# Design review: a minibinder against a mycobacterial DUF732 protein

The target was a DUF732 domain-containing protein from Mycobacterium, and the sequence used may represent a single domain.

Target sequence: MFRTLTLTSGLAVAGVCLAAPASPDHAGYLARLDRNHVSYVSQPDAVHWGASACDELRNGADVPAVVSTLKNNGGFTTRDAGAIIGAATSELCPDQHQTAMQWAYGQTAS

The starting binder had 71 residues: SKESREKVKKILKKITELLKSPDPKSPEVRRELFRLFRELFRILDEEDDFDLYWIIAFILYEFAMNIIAED

Predicted starting complex, target first:
């Protein structure tokens, strides 16, 4: 009987890294990708890459570096990478919204 | 083309000005933002040499949709 698996508090550590079930943030993010006709292999994969973009931005990567990761590792086009970054910073990591917007504003000032 | 690139830059500047305006949720600003984004994406679809502008365009677009859609 494997009911003892429910008692392991070791899962508390796993809870730190849990990928939440489809949350409203994930649904909104995917809806934005769908509106912009982004091609992705699956919804969990698209969410993974949105979260990856958020993590890179939080670690100090600039937008072009995040685009490179999405293209090289995620297999996205540049267009779809842009759409992912816009959607992710709107729905998954609003704390990075100003970082993305400041970059975009800087590009338009030149 | 150079002409298309200059037009894209002008549209992006206008979008940025509207997003920074005192009342970006007003019906007039919302209507102008939609018009500008529609024209912007039309131009970006015409040529291959706009990769950077696609990224800028989507970042601004999703921000604008947050403002407009959140009542």
């Amino acid at each position: 009987m494997f009911r003892t698996l429910t008692l392991t508090s070791g899962l508390a550590v796993a809870g730190v890294c849990l990928a939440a079930p489809a949350s409203p943030d994930h649904a909104g993010y995917l809806a934005r990708l769908d509106r912009n006709h982004v091609s992705y292999v699956s919804q969990p994969d698209a969410v993974h890459w949105g979260a990856s973009a958020c993590d890179e931005l939080r670690n100090g990567a600039d937008v072009p570096a995040v685009v490179s990761t999405l293209k090289n590792n995620g297999g996205f086009t540049t267009r779809d990478a842009g759409a992912i970054i816009g959607a992710a910073t709107s729905e998954l990591c609003p704390d990075q919204h100003q970082t993305a917007m400041q970059w975009a504003y800087g590009q338009t000032a030149s | 083309s150079k002409e298309s690139r200059e037009k894209v830059k002008k549209i992006l500047k206008k979008i940025t000005e509207l997003l920074k305006s005192p009342d970006p949720k007003s019906p007039e600003v919302r209507r102008e933002l939609f018009r500008l984004f529609r024209e912007l994406f039309r131009i970006l679809d015409e040529e291959d040499d706009f990769d950077l502008y696609w990224i800028i365009a989507f970042i601004l677009y999703e921000f604008a949709m947050n403002i407009i859609a959140e009542d």

The target site was largely helical. Arg32, Arg35 and Asn36 formed a polar edge beside a stretch running from Thr78 to Ser90, while Met101, Trp103, Ala104 and Tyr105 offered a more hydrophobic surface. The binder met this site with helix 3 and part of helix 1.

All structures and mutational effects came from computation, not from experiment. Each mutant was built on and compared with the template, meaning the best design up to that point.

## The polar edge and the helix 1 flank

Thr16Phe/Glu62Leu was predicted to be strongly deleterious. In the template, Thr16 of helix 1 lay against target Tyr105, and Glu62 of helix 3 formed salt bridges with target Arg32 and Arg35 and a hydrogen bond to Asn36. Leucine could supply none of that polar chemistry, but the mutant could not be placed reliably on the target, so the cause remained uncertain.

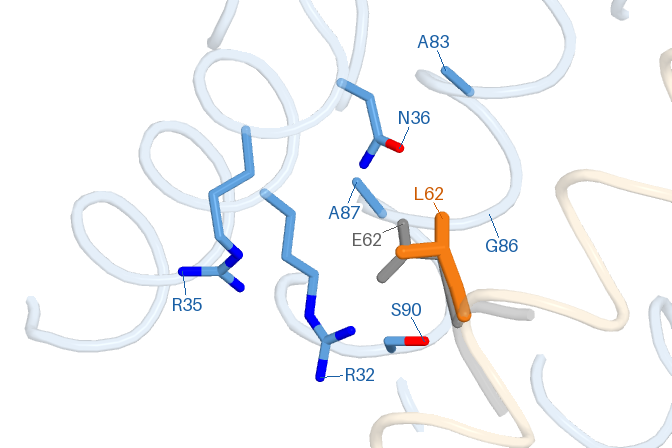
Glu62Leu is shown with the old side chain in gray, the new one in orange, and target residues including Arg32, Arg35 and Asn36 in blue. Throughout, dashed lines are the polar contacts of just the one model drawn; the text goes by what most predictions agree on, which may be fewer bonds.

Lys20Gln/Asn66Ser was computed to be neutral and was not retained. Glutamine in helix 1 touched target Tyr105 as lysine had. Near the end of helix 3, serine preserved the hydrogen bond to target Arg32 but lost the one to Ser90, suggesting that the latter was dispensable.

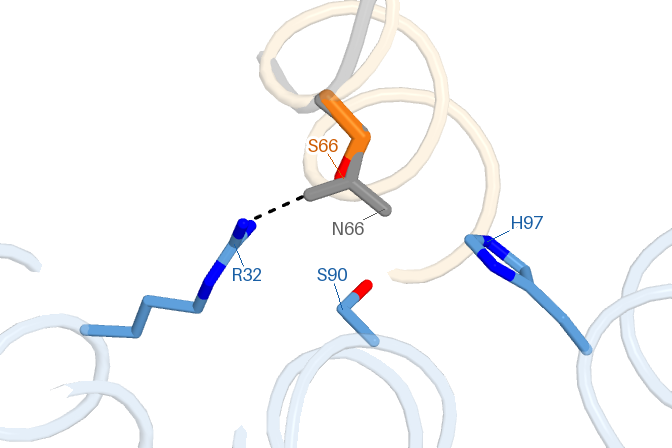
Asn66Ser is shown with target Arg32, Ser90 and His97.

The calculation disfavored Tyr61Trp/Glu62Tyr. Binder position 61 only grazed the target with either ring. Tyr62 still hydrogen-bonded to target Asn36 and spread onto Ala83 and Ala87, but the salt bridges were gone. The added packing apparently did not make up for the missing charge.

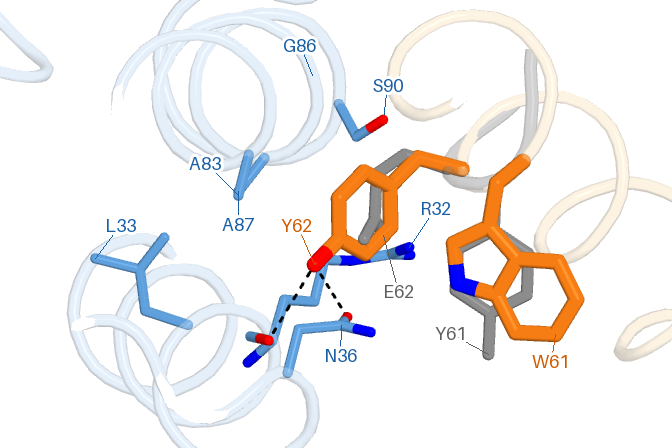
Tyr61Trp/Glu62Tyr is shown near target Arg32, Asn36, Ala83 and Ala87.

## The middle of helix 3

Phe58Asn/Met65Lys gave a large predicted loss. Binder Phe58 had covered target Asn36, Arg79, Gly82 and Ala83, whereas asparagine reached only Gly82 and Ala83. Lys65 put a positive charge near target Arg32 and Arg35, which methionine had merely brushed. Lost packing, repulsion or both may have outweighed a new salt bridge between binder Asp45 and target Arg79.

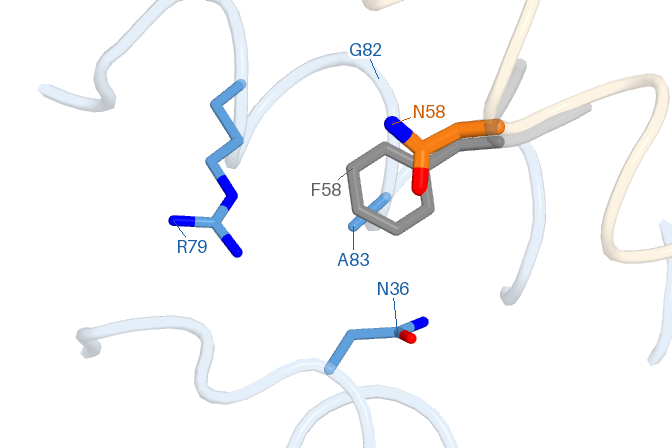
Phe58Asn is shown against target Asn36, Arg79, Gly82 and Ala83.

Ile55Tyr/Phe63Leu scored far below the template. Binder Ile55 had nestled among target Val67, Thr78, Gly82 and Trp103, and tyrosine exchanged the Gly82 contact for one with target Val63. Binder Leu63 kept the phenylalanine's partners, target His97 and Met101, but binder Ile59 and Leu60 both lost Met101. The bulky tyrosine may have disturbed the seating of the helix, although its effect was not isolated.

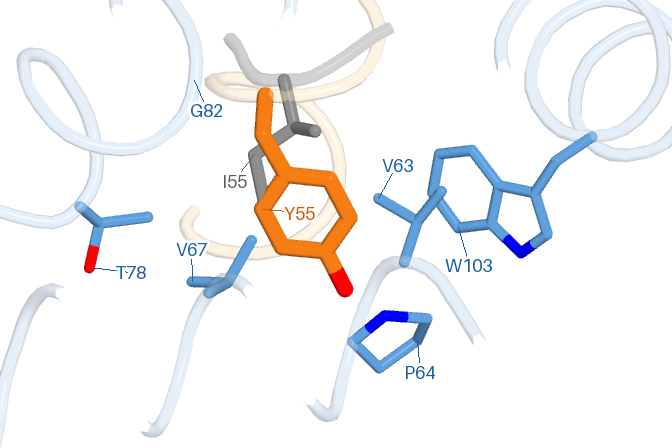
Ile55Tyr is shown among target Val63, Val67, Thr78, Gly82 and Trp103.

## The margins of the site

Thr16Ala/Asn66Thr was predicted to be beneficial and became the template. Alanine kept helix 1 against target Tyr105 and added contact with Thr108, perhaps by allowing a closer approach. Thr66 hydrogen-bonded to target Arg32 but no longer to Ser90. The neutral Ser66 mutant had shown similar changes, so the contacts alone did not explain the gain.

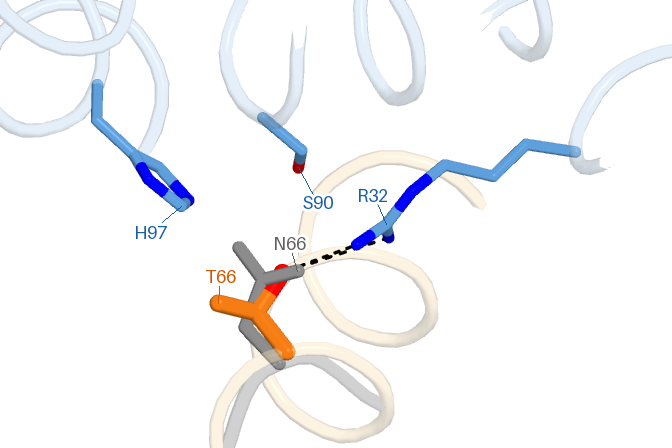
Asn66Thr is shown with target Arg32, Ser90 and His97.

Leu52Gln/Ile56Gln was computed to be unfavorable. Both original side chains, early in helix 3, had rested on target Trp103. Gln52 left that ring for a hydrogen bond to target Gln107, while Gln56 kept its packing and bonded to the backbone of target Ala104. The new bonds probably did not repay the cost of removing polar amides from water and giving up hydrophobic cover.

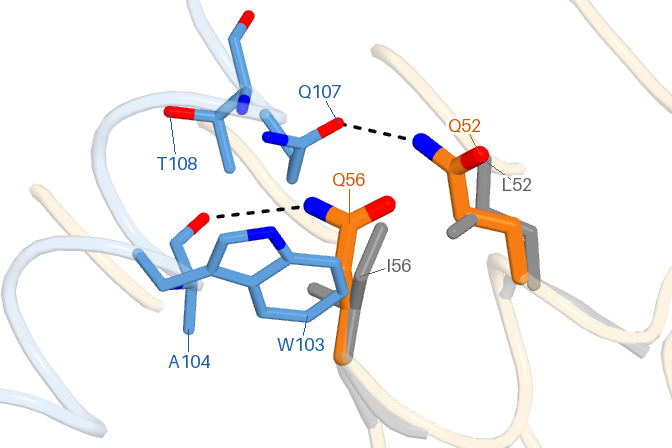
Leu52Gln/Ile56Gln is shown beside target Trp103, Ala104 and Gln107.

For Ala16Gly/Glu62Thr, the predicted loss was large. Glycine nearly lost touch with target Tyr105 and may also have loosened helix 1. Threonine remained against target Arg32 and Gly86, but lacked the glutamate's salt bridges and its hydrogen bond to Asn36. Either mutation could have contributed.

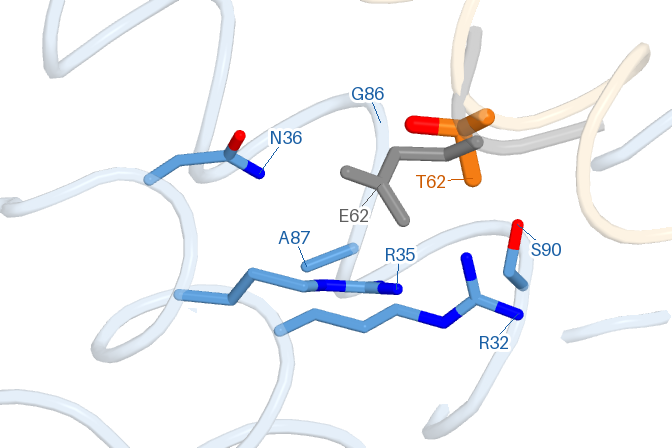
Glu62Thr is shown with target Arg32, Arg35, Asn36 and Gly86.

## The surface around target Met101 and Tyr105

Ile55Met/Phe63Trp scored about level with the template, which was kept. Flexible, nonpolar methionine reproduced the contacts of binder Ile55. Tryptophan retained target His97 and Met101 and extended to Ser90, while binder Ile59 lost its contact with target Met101. A larger ring at binder position 63 thus brought no evident advantage.

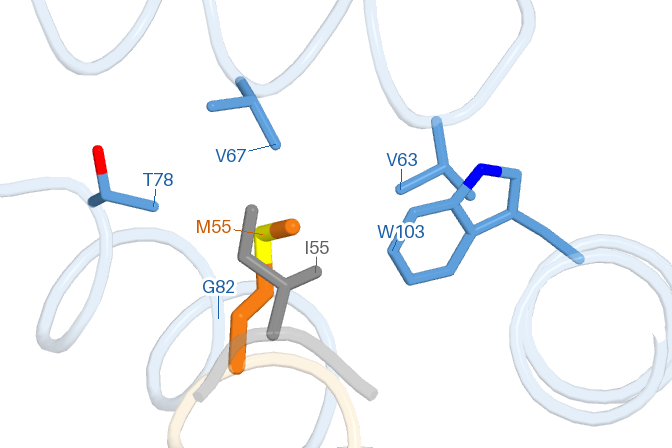
Ile55Met is shown among target Val67, Thr78, Gly82 and Trp103.

Leu60Phe/Phe63Ala was favored by the calculation and was carried forward alongside Thr16Ala/Asn66Thr. Phe60 kept the leucine's contacts with target Met101, Ala104 and Tyr105 and also reached Thr108, which binder Ala16 ceased to touch. A turn along helix 3, Ala63 gave up target His97 but stayed on Met101. Aromatic bulk may have fitted better at position 60 than at 63, though the mutations were tested only together.

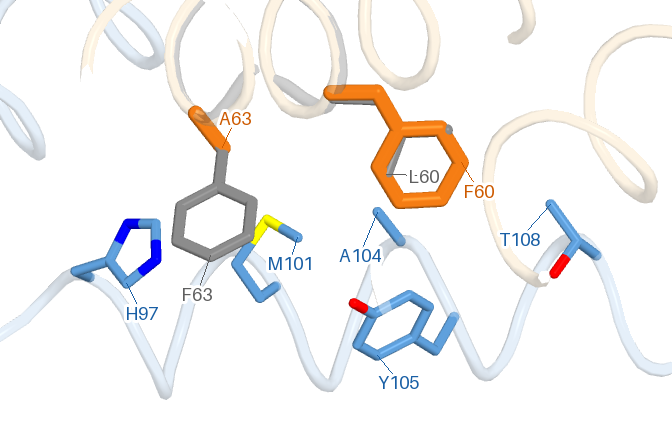
Leu60Phe/Phe63Ala is shown with target His97, Met101, Ala104, Tyr105 and Thr108.

Lys20Arg/Asp51Ala was predicted to be neutral and left the template unchanged. Binder position 20 still leaned on target Tyr105, and position 51, early in helix 3, still met target Thr78. The aspartate's charge therefore seemed unnecessary.

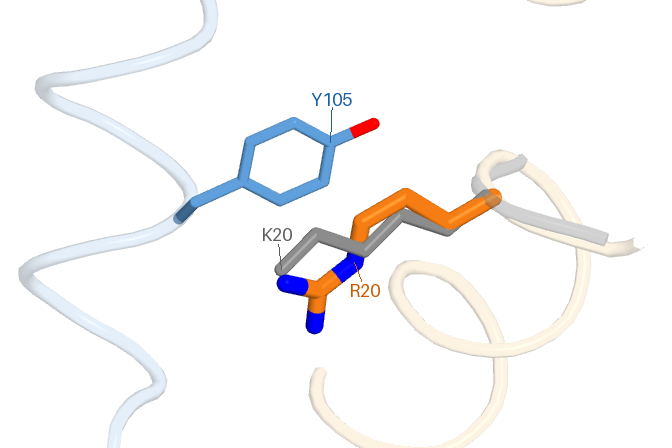
Lys20Arg is shown beside target Tyr105.

## Across the site, from target Arg32 to Thr108

Lys20Ala/Thr66Ile scored below the template. Alanine was too short to do more than skim target Tyr105. Isoleucine rested on target Ser90 but had no hydroxyl to maintain the hydrogen bond to Arg32. Both losses were plausible causes.

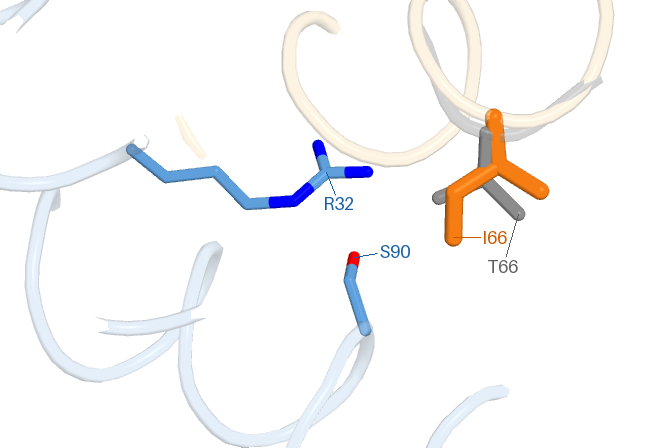
Thr66Ile is shown with target Arg32 and Ser90.

Lys20Asn/Glu62Arg brought a predicted loss. Asparagine maintained contact with target Tyr105, whereas arginine replaced the salt bridges with a like charge beside target Arg32. Binder Thr66 also lost its hydrogen bond to that residue. Charge reversal was the likelier cause, despite extra packing gained at the other end of helix 3.

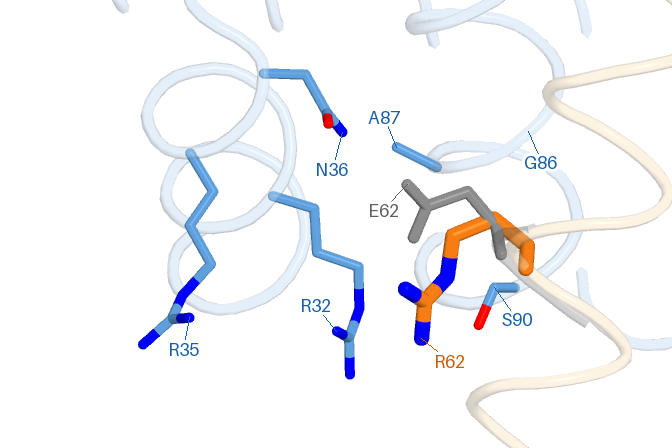
Glu62Arg is shown near target Arg32, Arg35 and Asn36.

Phe58Thr/Phe60Tyr made no clear computed difference and was not adopted. Thr58 surrendered the ring's contacts with target Asn36 and Arg79 but hydrogen-bonded to the backbone at Gly82 and Ala83. Tyr60 kept the aromatic packing and added hydrogen bonds to target Thr108 and the Ala104 backbone. These bonds may have offset the reduced packing, which extended to binder Ile55 and Ile59.

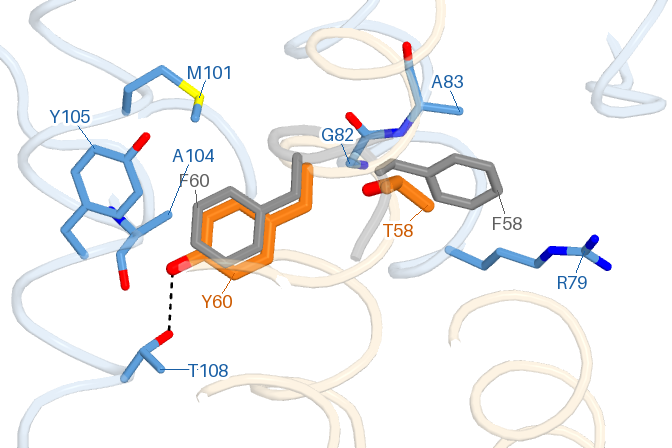
Phe58Thr/Phe60Tyr is shown with target Gly82, Ala83, Ala104 and Thr108.

Ala16Val/Glu62Leu was strongly disfavored by the calculation. Valine held target Tyr105 and reached Thr108, which binder Lys13 no longer touched. Leu62 retained a backbone hydrogen bond to target Arg32 but forfeited the salt bridges and the bond to Asn36. As in the other mutants at this position, the missing carboxylate was the probable explanation.

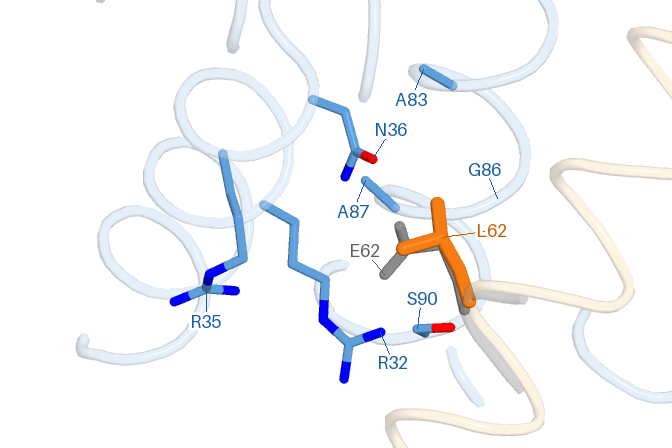
Glu62Leu is shown with target Arg32, Arg35, Asn36, Gly86 and Ala87.

Ala16Leu/Ala63Gln was predicted to be deleterious. Leucine touched target Tyr105 as alanine had, and glutamine kept target Met101 while adding packing and a hydrogen bond with His97. Binder Ile59 lost target Val63, but the contacts offered no clear explanation.

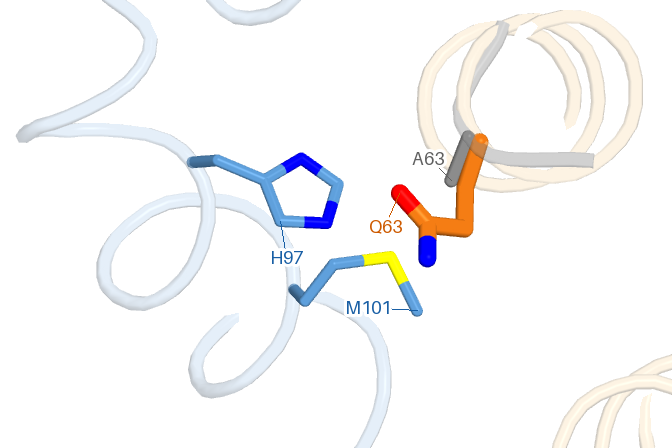
Ala63Gln is shown beside target His97 and Met101.

## The interface as a whole

The best design carried Thr16Ala/Leu60Phe/Phe63Ala/Asn66Thr and scored far above the starting binder in the calculation.

Final sequence: SKESREKVKKILKKIAELLKSPDPKSPEVRRELFRLFRELFRILDEEDDFDLYWIIAFIFYEAAMTIIAED

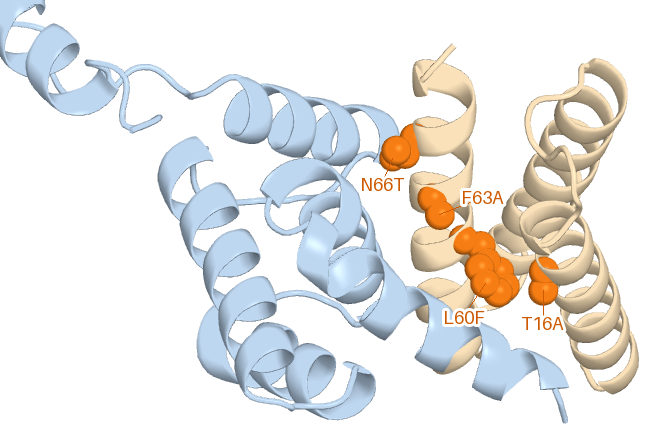
The final complex is shown with the target in pale blue, the binder in pale orange, and side chains that differ from the start as orange spheres.

The predictions favored a binder whose helix 3 carried most of the interface, with glutamate at position 62 facing target Arg32, Arg35 and Asn36. Every mutant that replaced it scored lower, although each also carried another mutation. They also favored nonpolar side chains at binder positions 52, 55 and 56 around target Trp103, next to the broadly packed but never mutated Ile59. Phenylalanine suited position 58, with threonine tolerated alongside Tyr60, and an aromatic ring at 60 paired well with alanine at 63.

At the margins, the preferred combination was alanine at binder position 16, threonine at 66 to hydrogen-bond with target Arg32, and a side chain at 20 long enough to reach target Tyr105. Within the limits of paired mutations, the predictions argued against losing the charge at binder position 62, placing positive residues at 62 or 65, introducing tyrosine at 55, or trading hydrophobic packing for amides at 52, 56 and 58.